The target was a DUF1844 domain-containing protein from a Euryarchaeota archaeon.

Target sequence: MSDEEFFNNEDSYRFFQLVHMFQRTVMMNLGLMEYEGERFYDLNEAKEGIELLRMLQKKTAGNLDDKETKILSGVISEVQMAFVSAPEREVEYNKNKEEEEKIKQAFTNPKDGPAETILEEE

Starting nanobody, numbered sequentially rather than by an antibody scheme: EVQLVESGGGLVQPGRSLTLSCAASGFTFSIYTMGWYRQAPGKQRELVAAIGLSWTIYADSVKGRFTISRDNAKNSIYLQMNSLRPEDTALYYCAASEYYDFPFFRYWGQGTQVTVSS

Here is the predicted structure of the unmutated complex.
């Protein structure tokens, strides 16, 4: 599908490519996205990404149209809310990871491996 | 498989209202940017409205008349179209943009026809 779509000029498109690059980086560092199969959690890097987005908002003030302004403000709000709730999510993630490890250890024990006993019966 | 299914199109008289719906499946709906596009005969496809998690935007030609909304529990978006005009006649598409990749929309529905005519 063509990606000629929303904006009247190519600089708006490039602007949001940059904005979303930082947004994805923040979300990755908050443990909400994986990169190449690995999960990351680094609040300092997430905070820096948010500050870069806020700096971009300040430096472009007065030069964005209404649509651009609303999207950027929304993106910043989204990453700020994710940042504030990140420590609680990380505690819960670590609890669930420990429980998954206990369950996975149970399934790798030969006497308790149901997937191995079911596979290829026919 | 990602699927977007539009509904609610039809023939209406100018000045009337119509609500479009789009049901989504096959992806984690709550983290996607969703949008409505339209294409009139002989014209390029144009964005009508888009909705993220914390923002909405509209084309200038529909602002104040159309409202986009989302219901994450039903994996659906809606387009409330009021004060319809003949120039709103088009095939309306639902679209989804993954991985915080707006304005790139990767998934598209087949469209629902809206015709505004006397």
């Amino acid at each position: 599908m063509s990606d000629e779509e929303f904006f009247n000029n190519e600089d708006s498109y490039r602007f949001f490519q940059l904005v979303h690059m930082f947004q994805r980086t923040v979300m990755m560092n908050l443990g909400l996205m994986e990169y190449e199969g690995e999960r990351f959690y680094d609040l300092n890097e997430a905070k820096e990404g948010i500050e870069l987005l806020r700096m971009l908002q300040k430096k472009t003030a007065g030069n964005l149209d209404d649509k651009e302004t609303k999207i950027l403000s929304g993106v910043i709000s989204e990453v700020q809310m994710a940042f504030v709730s990140a420590p609680e999510r990380e505690v819960e993630y670590n609890k669930n990871k420990e429980e998954e490890e206990k369950i996975k250890q149970a399934f790798t024990n030969p006497k308790d491996g149901p997937a191995e006993t079911i596979l290829e019966e026919e | 498989e990602v699927q977007l299914v539009e509904s609610g199109g039809g023939l209406v008289q100018p000045g009337r209202s119509l609500t479009l719906s789009c049901a989504a499946s096959g992806f984690t709906f709550s983290i996607y940017t969703m949008g409505w596009y339209r294409q009139a005969p002989g014209k390029q496809r144009e964005l009508v409205a888009a909705i993220g998690l914390s923002w909405t935007i509209y084309a200038d030609s529909v602002k104040g008349r159309f409202t986009i909304s989302r219901d994450n529990a039903k994996n659906s978006i809606y387009l409330q179209m009021n004060s319809l005009r003949p120039e709103d006649t088009a095939l309306y598409y639902c679209a989804a943009s993954e991985y915080y990749d707006f304005p790139f929309f990767r998934y598209w529905g087949q469209g629902t026809q809206v015709t505004v005519s006397s």

All structures and changes in binding described here were predicted by computation, and none was measured.

## Design 1: L53N, P103M, F105Y

In the starting nanobody, L53 in CDR2 lay against target E78 and made a backbone hydrogen bond to it. In CDR3, P103 rested on target Y13, while F105 had no lasting contact. With L53N, P103M and F105Y together, the modelled interaction got weaker, and the starting sequence remained the parent. The variant could not be placed reliably, so its contacts are unknown. Losing proline's constraint on the CDR3 backbone was one possible cost.

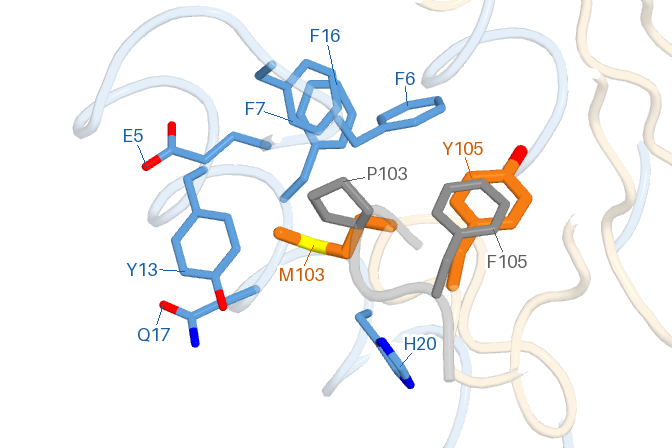
P103M and F105Y near target F6, F7, Y13 and F16, with old side chains in gray, new ones in orange and target residues in blue. Each close-up shows one of several predicted models, with close polar atoms joined by dashes; the text follows the consensus of the predictions, so the two can differ.

## Design 2: I57P, Y100V, F105P

I57P replaced a CDR2 side chain nestled against target F6, K67 and I71. Y100V removed a CDR3 ring spanning target Q23, R24, M27 and M33, and F105P changed a residue with no regular partner. The modelled interaction weakened, and the parent was kept. No dependable pose emerged. Proline lacks an amide hydrogen and restricts the backbone, so two new ones may have distorted the binding loops.

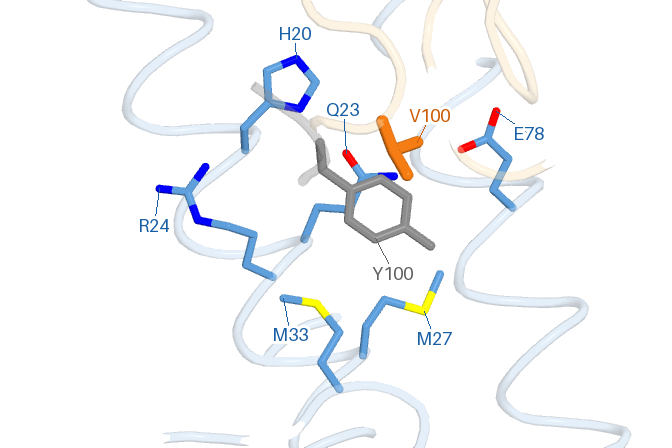
Y100V, overlaid on the parent's pose, with target Q23, R24, M27 and M33.

## Design 3: Y100D, F104W

Y100D put a short acid in place of the same tyrosine, whose backbone had also hydrogen-bonded to target R24. F104W enlarged a CDR3 ring that had no persistent contact. This pair made the modelled interaction stronger and became the parent.

D100 formed a salt bridge with target R24, and W104 settled against target Y13 and Q17. The pose shifted as well. Binder Y32 gained hydrogen bonds to target Q23 and E78, binder D101 lost its salt bridge to target R24, and the backbone hydrogen bond to target H20 passed from binder F102 to Y99. Since one salt bridge replaced another, the gain may have come from the broader indole or the new seating as much as from charge.

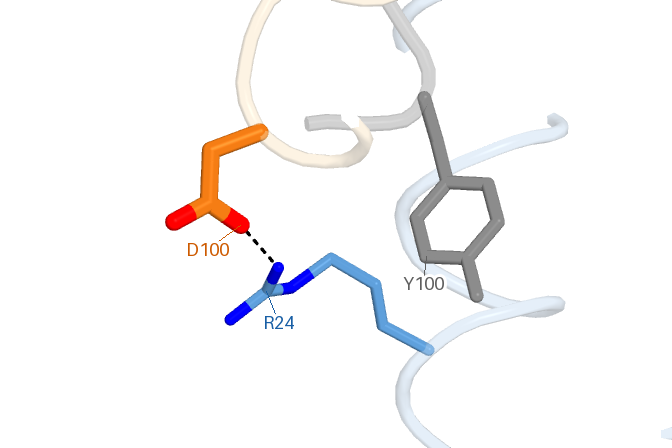
Y100D beside target R24, with the old binder overlaid on the new pose.

## Design 4: L53I, P103S

In the new parent, L53 still leaned on target E78, and P103 sat among target F7, Y13 and F16. After L53I and P103S, the modelled interaction was much weaker, so neither was retained. There was no trustworthy pose to inspect. I suspect the serine more, because a small, polar residue is a poor replacement for a rigid, nonpolar ring among aromatics.

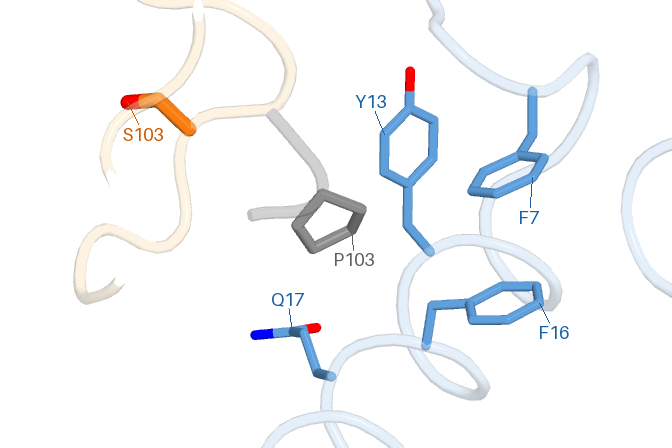
P103S, overlaid on the parent's pose, with target F7, Y13, F16 and Q17.

## Design 5: L53H, P103V

The same two positions changed again, with L53H beside target E78 and P103V at the target's aromatic cluster. The modelled interaction weakened sharply, and the parent stood. The binder's position was unresolved. Valine preserved the nonpolar character at 103, which hints that proline's shape mattered, although the histidine could equally have been responsible.

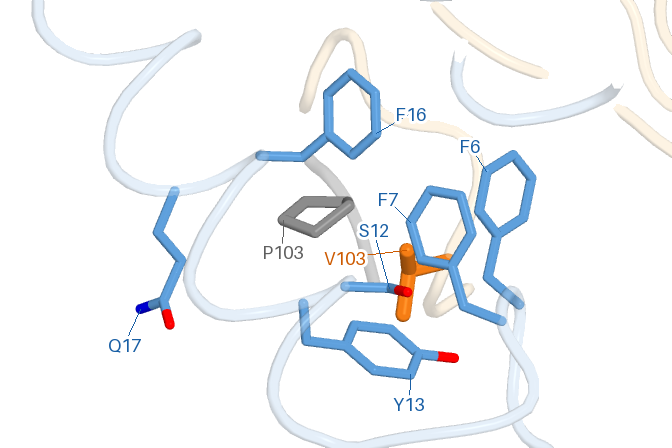
P103V, overlaid on the parent's pose, among target F6, F7, Y13 and F16.

## Design 6: S54E, P103A

S54E lengthened a CDR2 residue that touched target G74 and E78 and made a backbone hydrogen bond to the latter. P103A removed the ring lying against target F7, Y13 and F16. The result was a far weaker modelled interaction, and the design was set aside without a reliable pose. Repulsion between glutamates was conceivable, but so was a loosened CDR3, since every design lacking P103 had lost ground.

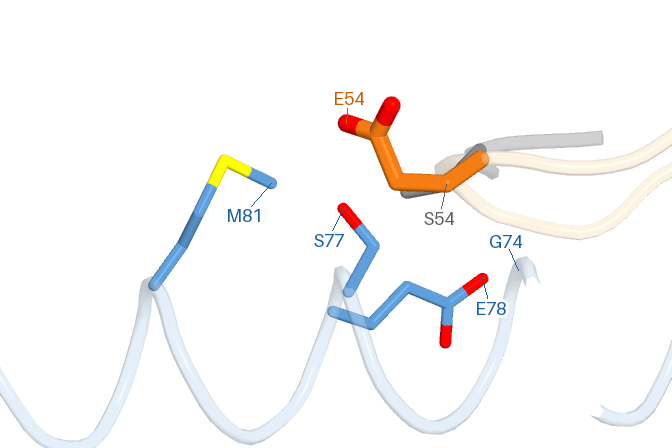
S54E with target G74, S77, E78 and M81.

## Design 7: L53Y, Y99S

L53Y brought a bulkier side chain to the contact with target E78. Y99S cut back a CDR3 tyrosine that lay across target H20, Q23, R24 and M33, with a backbone hydrogen bond to that histidine. The modelled interaction became much weaker, leaving the parent unchanged. New contacts could not be assigned. Serine could hardly cover the same surface as tyrosine, and the ring at 53 may have added crowding.

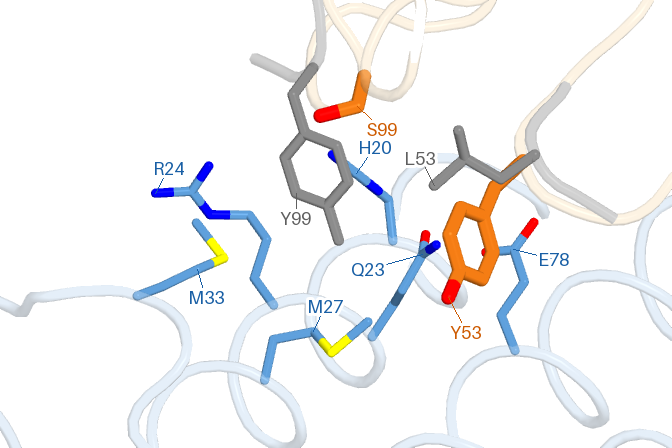
Y99S and L53Y, overlaid on the parent's pose, with target H20, Q23, R24, M33 and E78.

## Design 8: A50F, S54P, F102W

A50F enlarged a small CDR2 residue touching target F6, and S54P altered the backbone beside target G74 and E78. F102W expanded a CDR3 ring resting on target F16 and H20. Together they greatly weakened the modelled interaction and were dropped. No convincing arrangement was found. Two larger side chains may have overfilled existing contacts, or the proline may have bent CDR2.

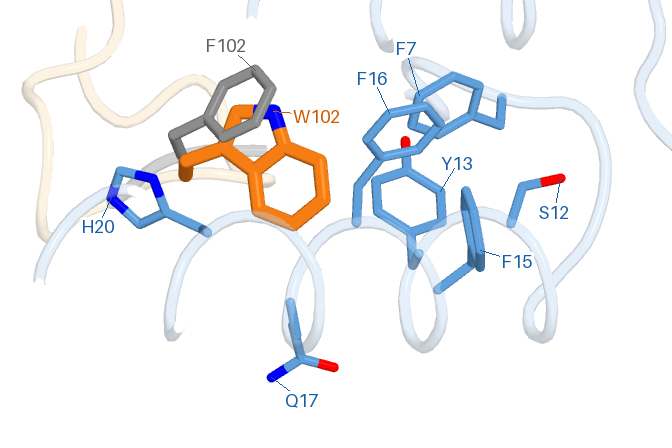
F102W, overlaid on the parent's pose, near target Y13, F16, Q17 and H20.

## Design 9: W55F, F102Y

W55 in CDR2 covered target F6, I71 and G74, and W55F made its ring smaller. F102Y added a hydroxyl to the ring against target F16 and H20. The modelled interaction came out far weaker, and the parent stayed. The pose was too uncertain to read. Glycine leaves a shallow hollow on a helix, which an indole may fill better than a phenyl ring. Burying the new hydroxyl could also have been costly.

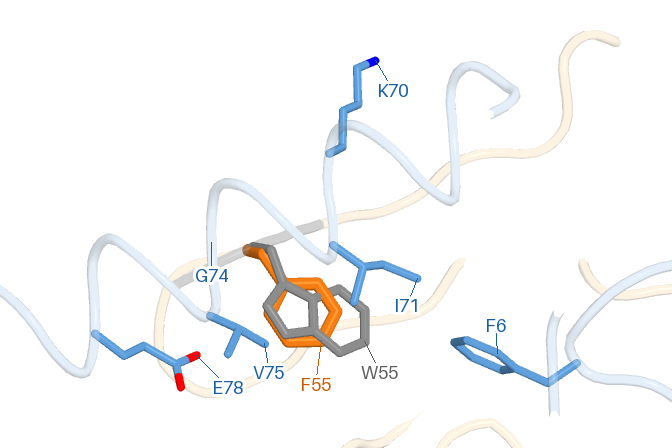
W55F, overlaid on the parent's pose, with target F6, I71, G74 and V75.

## Design 10: T56Q, I57D

T56Q changed a CDR2 residue that only grazed target K70, while I57D put an acid where isoleucine met target F6, K67, K70 and I71. A much weaker modelled interaction followed, and both were discarded. The variant had no well-defined placement. Despite the nearby lysines, this site probably favored nonpolar contact with their hydrocarbon stems and hydrophobic neighbors, which aspartate cannot supply.

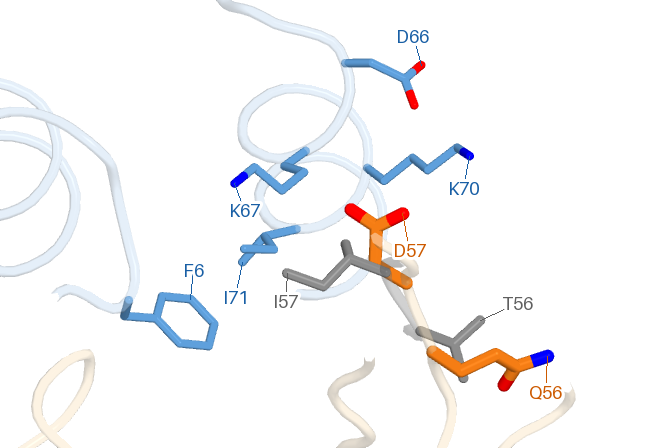
I57D and T56Q, overlaid on the parent's pose, with target F6, K67, K70 and I71.

## Design 11: Y32L, Y58W

Y32 in CDR1 hydrogen-bonded to target Q23 and E78, whereas Y58 in CDR2 merely brushed target K67. With Y32L and Y58W, the modelled interaction weakened greatly, and the parent was retained. No pose could be trusted. Leucine's side chain cannot make either hydrogen bond, a plausible cause that could not be separated from the extra bulk at 58.

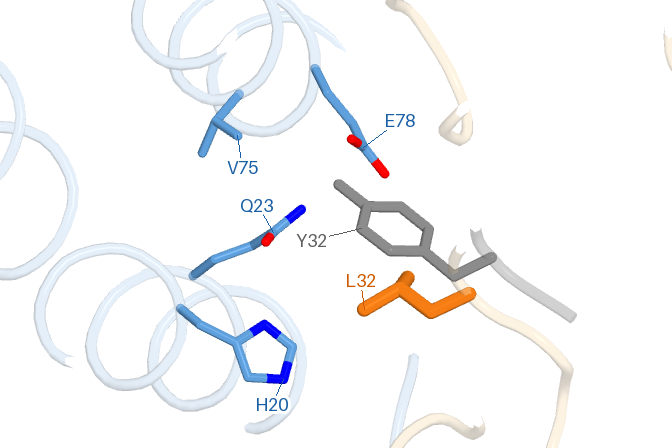
Y32L with target H20, Q23, V75 and E78.

## Design 12: Y32E, T33R, L53I

Y32E replaced the tyrosine bridging target Q23 and E78. T33R lengthened its CDR1 neighbor, which had scarcely reached target F6, and L53I moved the branch point of the side chain on target E78. The modelled interaction got stronger, and all three passed into the parent.

In a shifted pose, E32 kept a hydrogen bond to target Q23, though it sat near the like charge of target E78. R33 lay against target H20, and I53 stayed on target E78. Binder Y99 lost its backbone bond to target H20 but gained contact with target M27 and a hydrogen bond to target E78, which binder S54 released. The arginine's reach and the reseated tyrosine may have outweighed the repulsion. L53I was evidently tolerable here, adding to the suspicion of P103S in design 4.

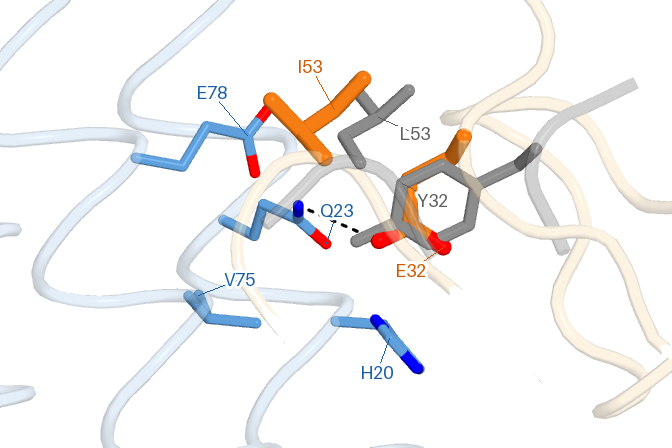
Y32E and L53I with target H20, Q23, V75 and E78.

## Design 13: I57D, W104N

I57D again changed the isoleucine against target F6, K67, K70 and I71. W104N replaced a tryptophan that now contacted target D3, F6, F7, F16 and I71, with a backbone hydrogen bond to the aspartate. The modelled interaction was far weaker, and neither was carried forward. The binder found no clear seat. Both substitutions made hydrophobic contacts polar around target F6, so either could have done the damage.

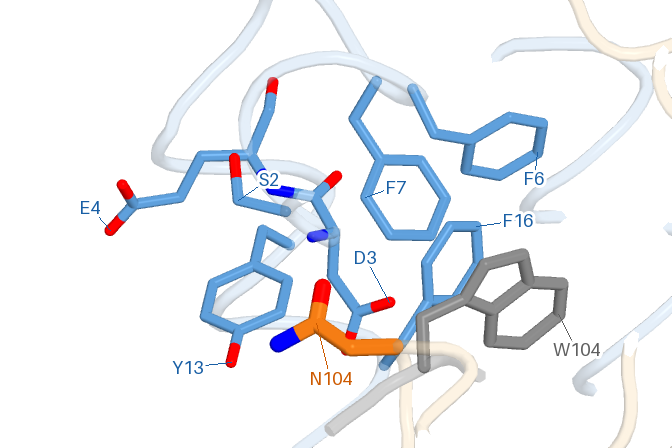
W104N, overlaid on the parent's pose, with target D3, F6, F7 and F16.

## Design 14: Y99H, F102N

Y99 now lay along target Q23, M27, M33 and E78, hydrogen-bonding to the glutamate, while F102 only skimmed target D3, Y13 and Q17. Y99H and F102N left the modelled interaction much weaker, so the parent held. Their contacts could not be established. Histidine is shorter and more polar than tyrosine, and may have failed to reach both the methionines and the acid.

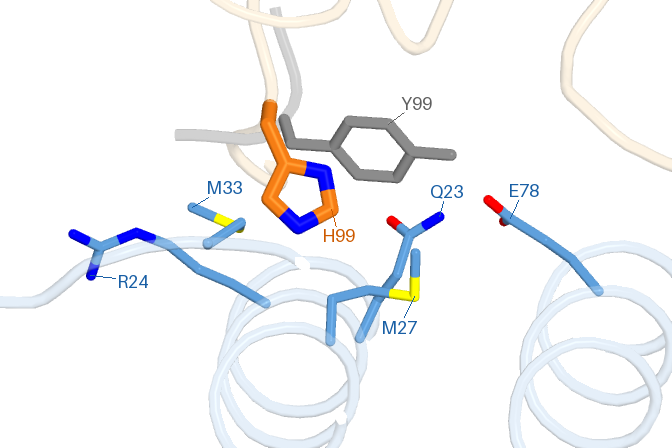
Y99H, overlaid on the parent's pose, with target Q23, M27, M33 and E78.

## Design 15: S54E, D100T

S54E extended a serine that by now touched only target G74. D100T removed the charge from a residue that still leaned on target R24 but no longer formed a salt bridge. The modelled interaction strengthened, making this design the parent.

E54 stretched along the target helix over G74, S77, E78 and M81, while T100 made only glancing contact with target R24 and M33. The wider coverage at 54 seems the likelier benefit, although neither substitution was tested alone. S54E had also appeared in design 6, so that loss may have reflected P103A or the earlier pose.

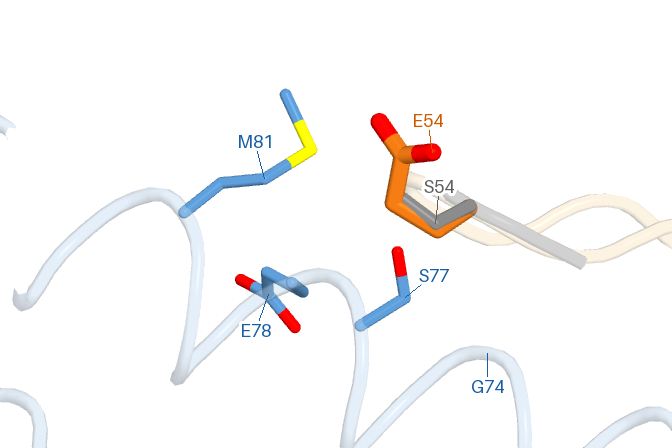
S54E alongside target G74, S77, E78 and M81.

## Design 16: R33F, T56I, Y58D

R33F replaced an arginine that in this parent hydrogen-bonded to target H20. T56I and Y58D changed residues in marginal contact with target K70 and K67, respectively. The modelled interaction got much weaker, and the parent was unchanged. No reliable geometry was available. Phenylalanine could not preserve the arginine's hydrogen bond, and the other two substitutions may have disturbed the support for CDR2.

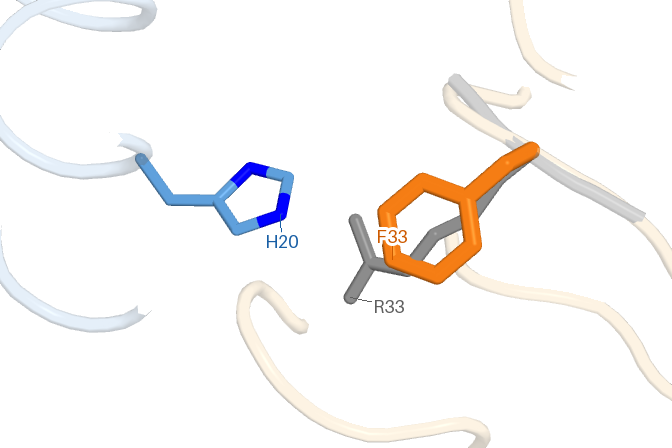
R33F, overlaid on the parent's pose, beside target H20.

## Design 17: E54D, Y99F

E54D shortened the acid lying over target G74, S77, E78 and M81. Y99F removed the hydroxyl from the tyrosine that touched target Q23, M27 and M33 and hydrogen-bonded to target E78. These changes weakened the modelled interaction greatly and were not kept. The pose was doubtful. Because charge and aromaticity were preserved, the loss suggests a need for reach at 54, the hydroxyl at 99, or both.

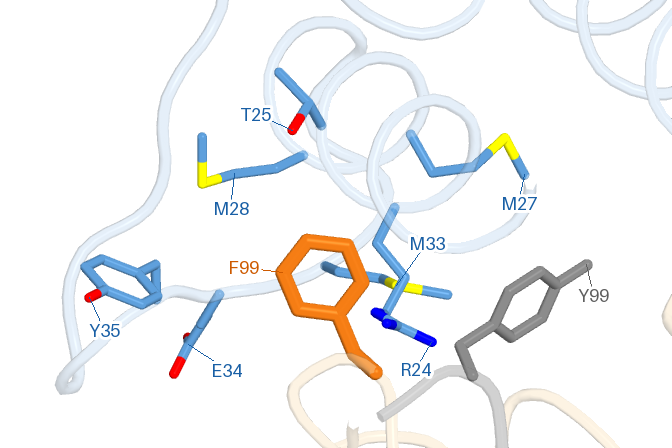
Y99F with target R24, M27, M28 and M33.

## Design 18: W55I, T56Q

W55I exchanged the indole on target I71 and G74 for a branched aliphatic side chain, and T56Q lengthened the residue just reaching target K70. The modelled interaction was far weaker, so the parent remained. The variant could not be positioned with any certainty. As in design 9, losing the broad, flat ring was a likely cause, though T56Q had also featured in an earlier loss.

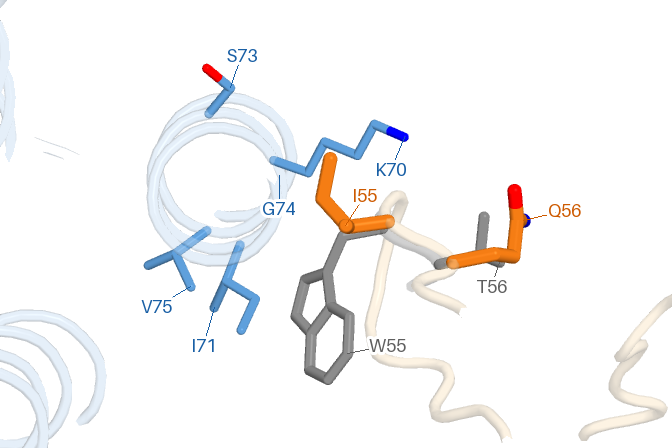
W55I and T56Q, overlaid on the parent's pose, with target K70, I71 and G74.

## What the predictions favor

The best overall was design 15, carrying Y32E, T33R, L53I, S54E, Y100T and F104W relative to the start. Its modelled interaction was much stronger than the starting nanobody's, with moderate confidence in the predicted interface.

Final sequence: EVQLVESGGGLVQPGRSLTLSCAASGFTFSIERMGWYRQAPGKQRELVAAIGIEWTIYADSVKGRFTISRDNAKNSIYLQMNSLRPEDTALYYCAASEYTDFPWFRYWGQGTQVTVSS

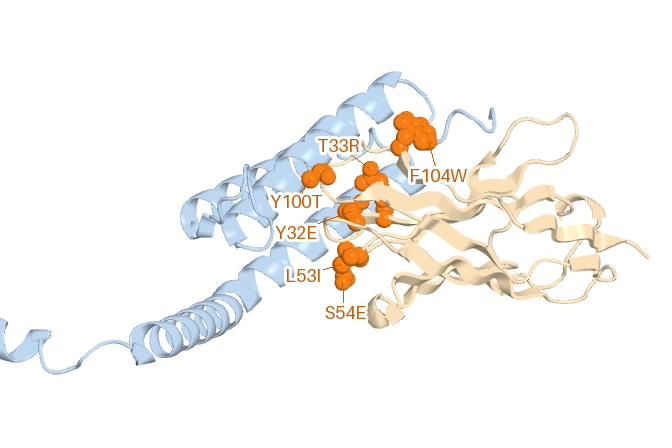
The whole final complex, with the target in pale blue, the binder in pale orange and side chains that differ from the start as orange spheres.

Substitutions always came in groups, so preferences at single positions are inferences. The predictions favor hydrophobic cover for the target's F6 and F7 loop and the helix face at I71 and G74. In the binder this came from framework L47, isoleucine at 57 and tryptophans at 55 and 104. Further along that helix, they favor an aliphatic residue at 53 against target E78 and a glutamate at 54 long enough to reach target M81.

At the polar contacts, they favor a hydrogen-bonding side chain at binder 32 for target Q23, arginine at 33 for target H20, and tyrosine at 99 to link target M27 and M33 with E78. Position 100 needed neither a ring nor a charge. Binder F102, which ended against target Q17, and P103 seem best retained, the proline perhaps for loop shape, since it was not among the final contacts.

The predictions argue against short polar residues at binder 57 and 104, smaller side chains at 55 and 99, and new prolines in the binding loops. Even conservative substitutions at these contacts deserve caution, since some accompanied large predicted losses.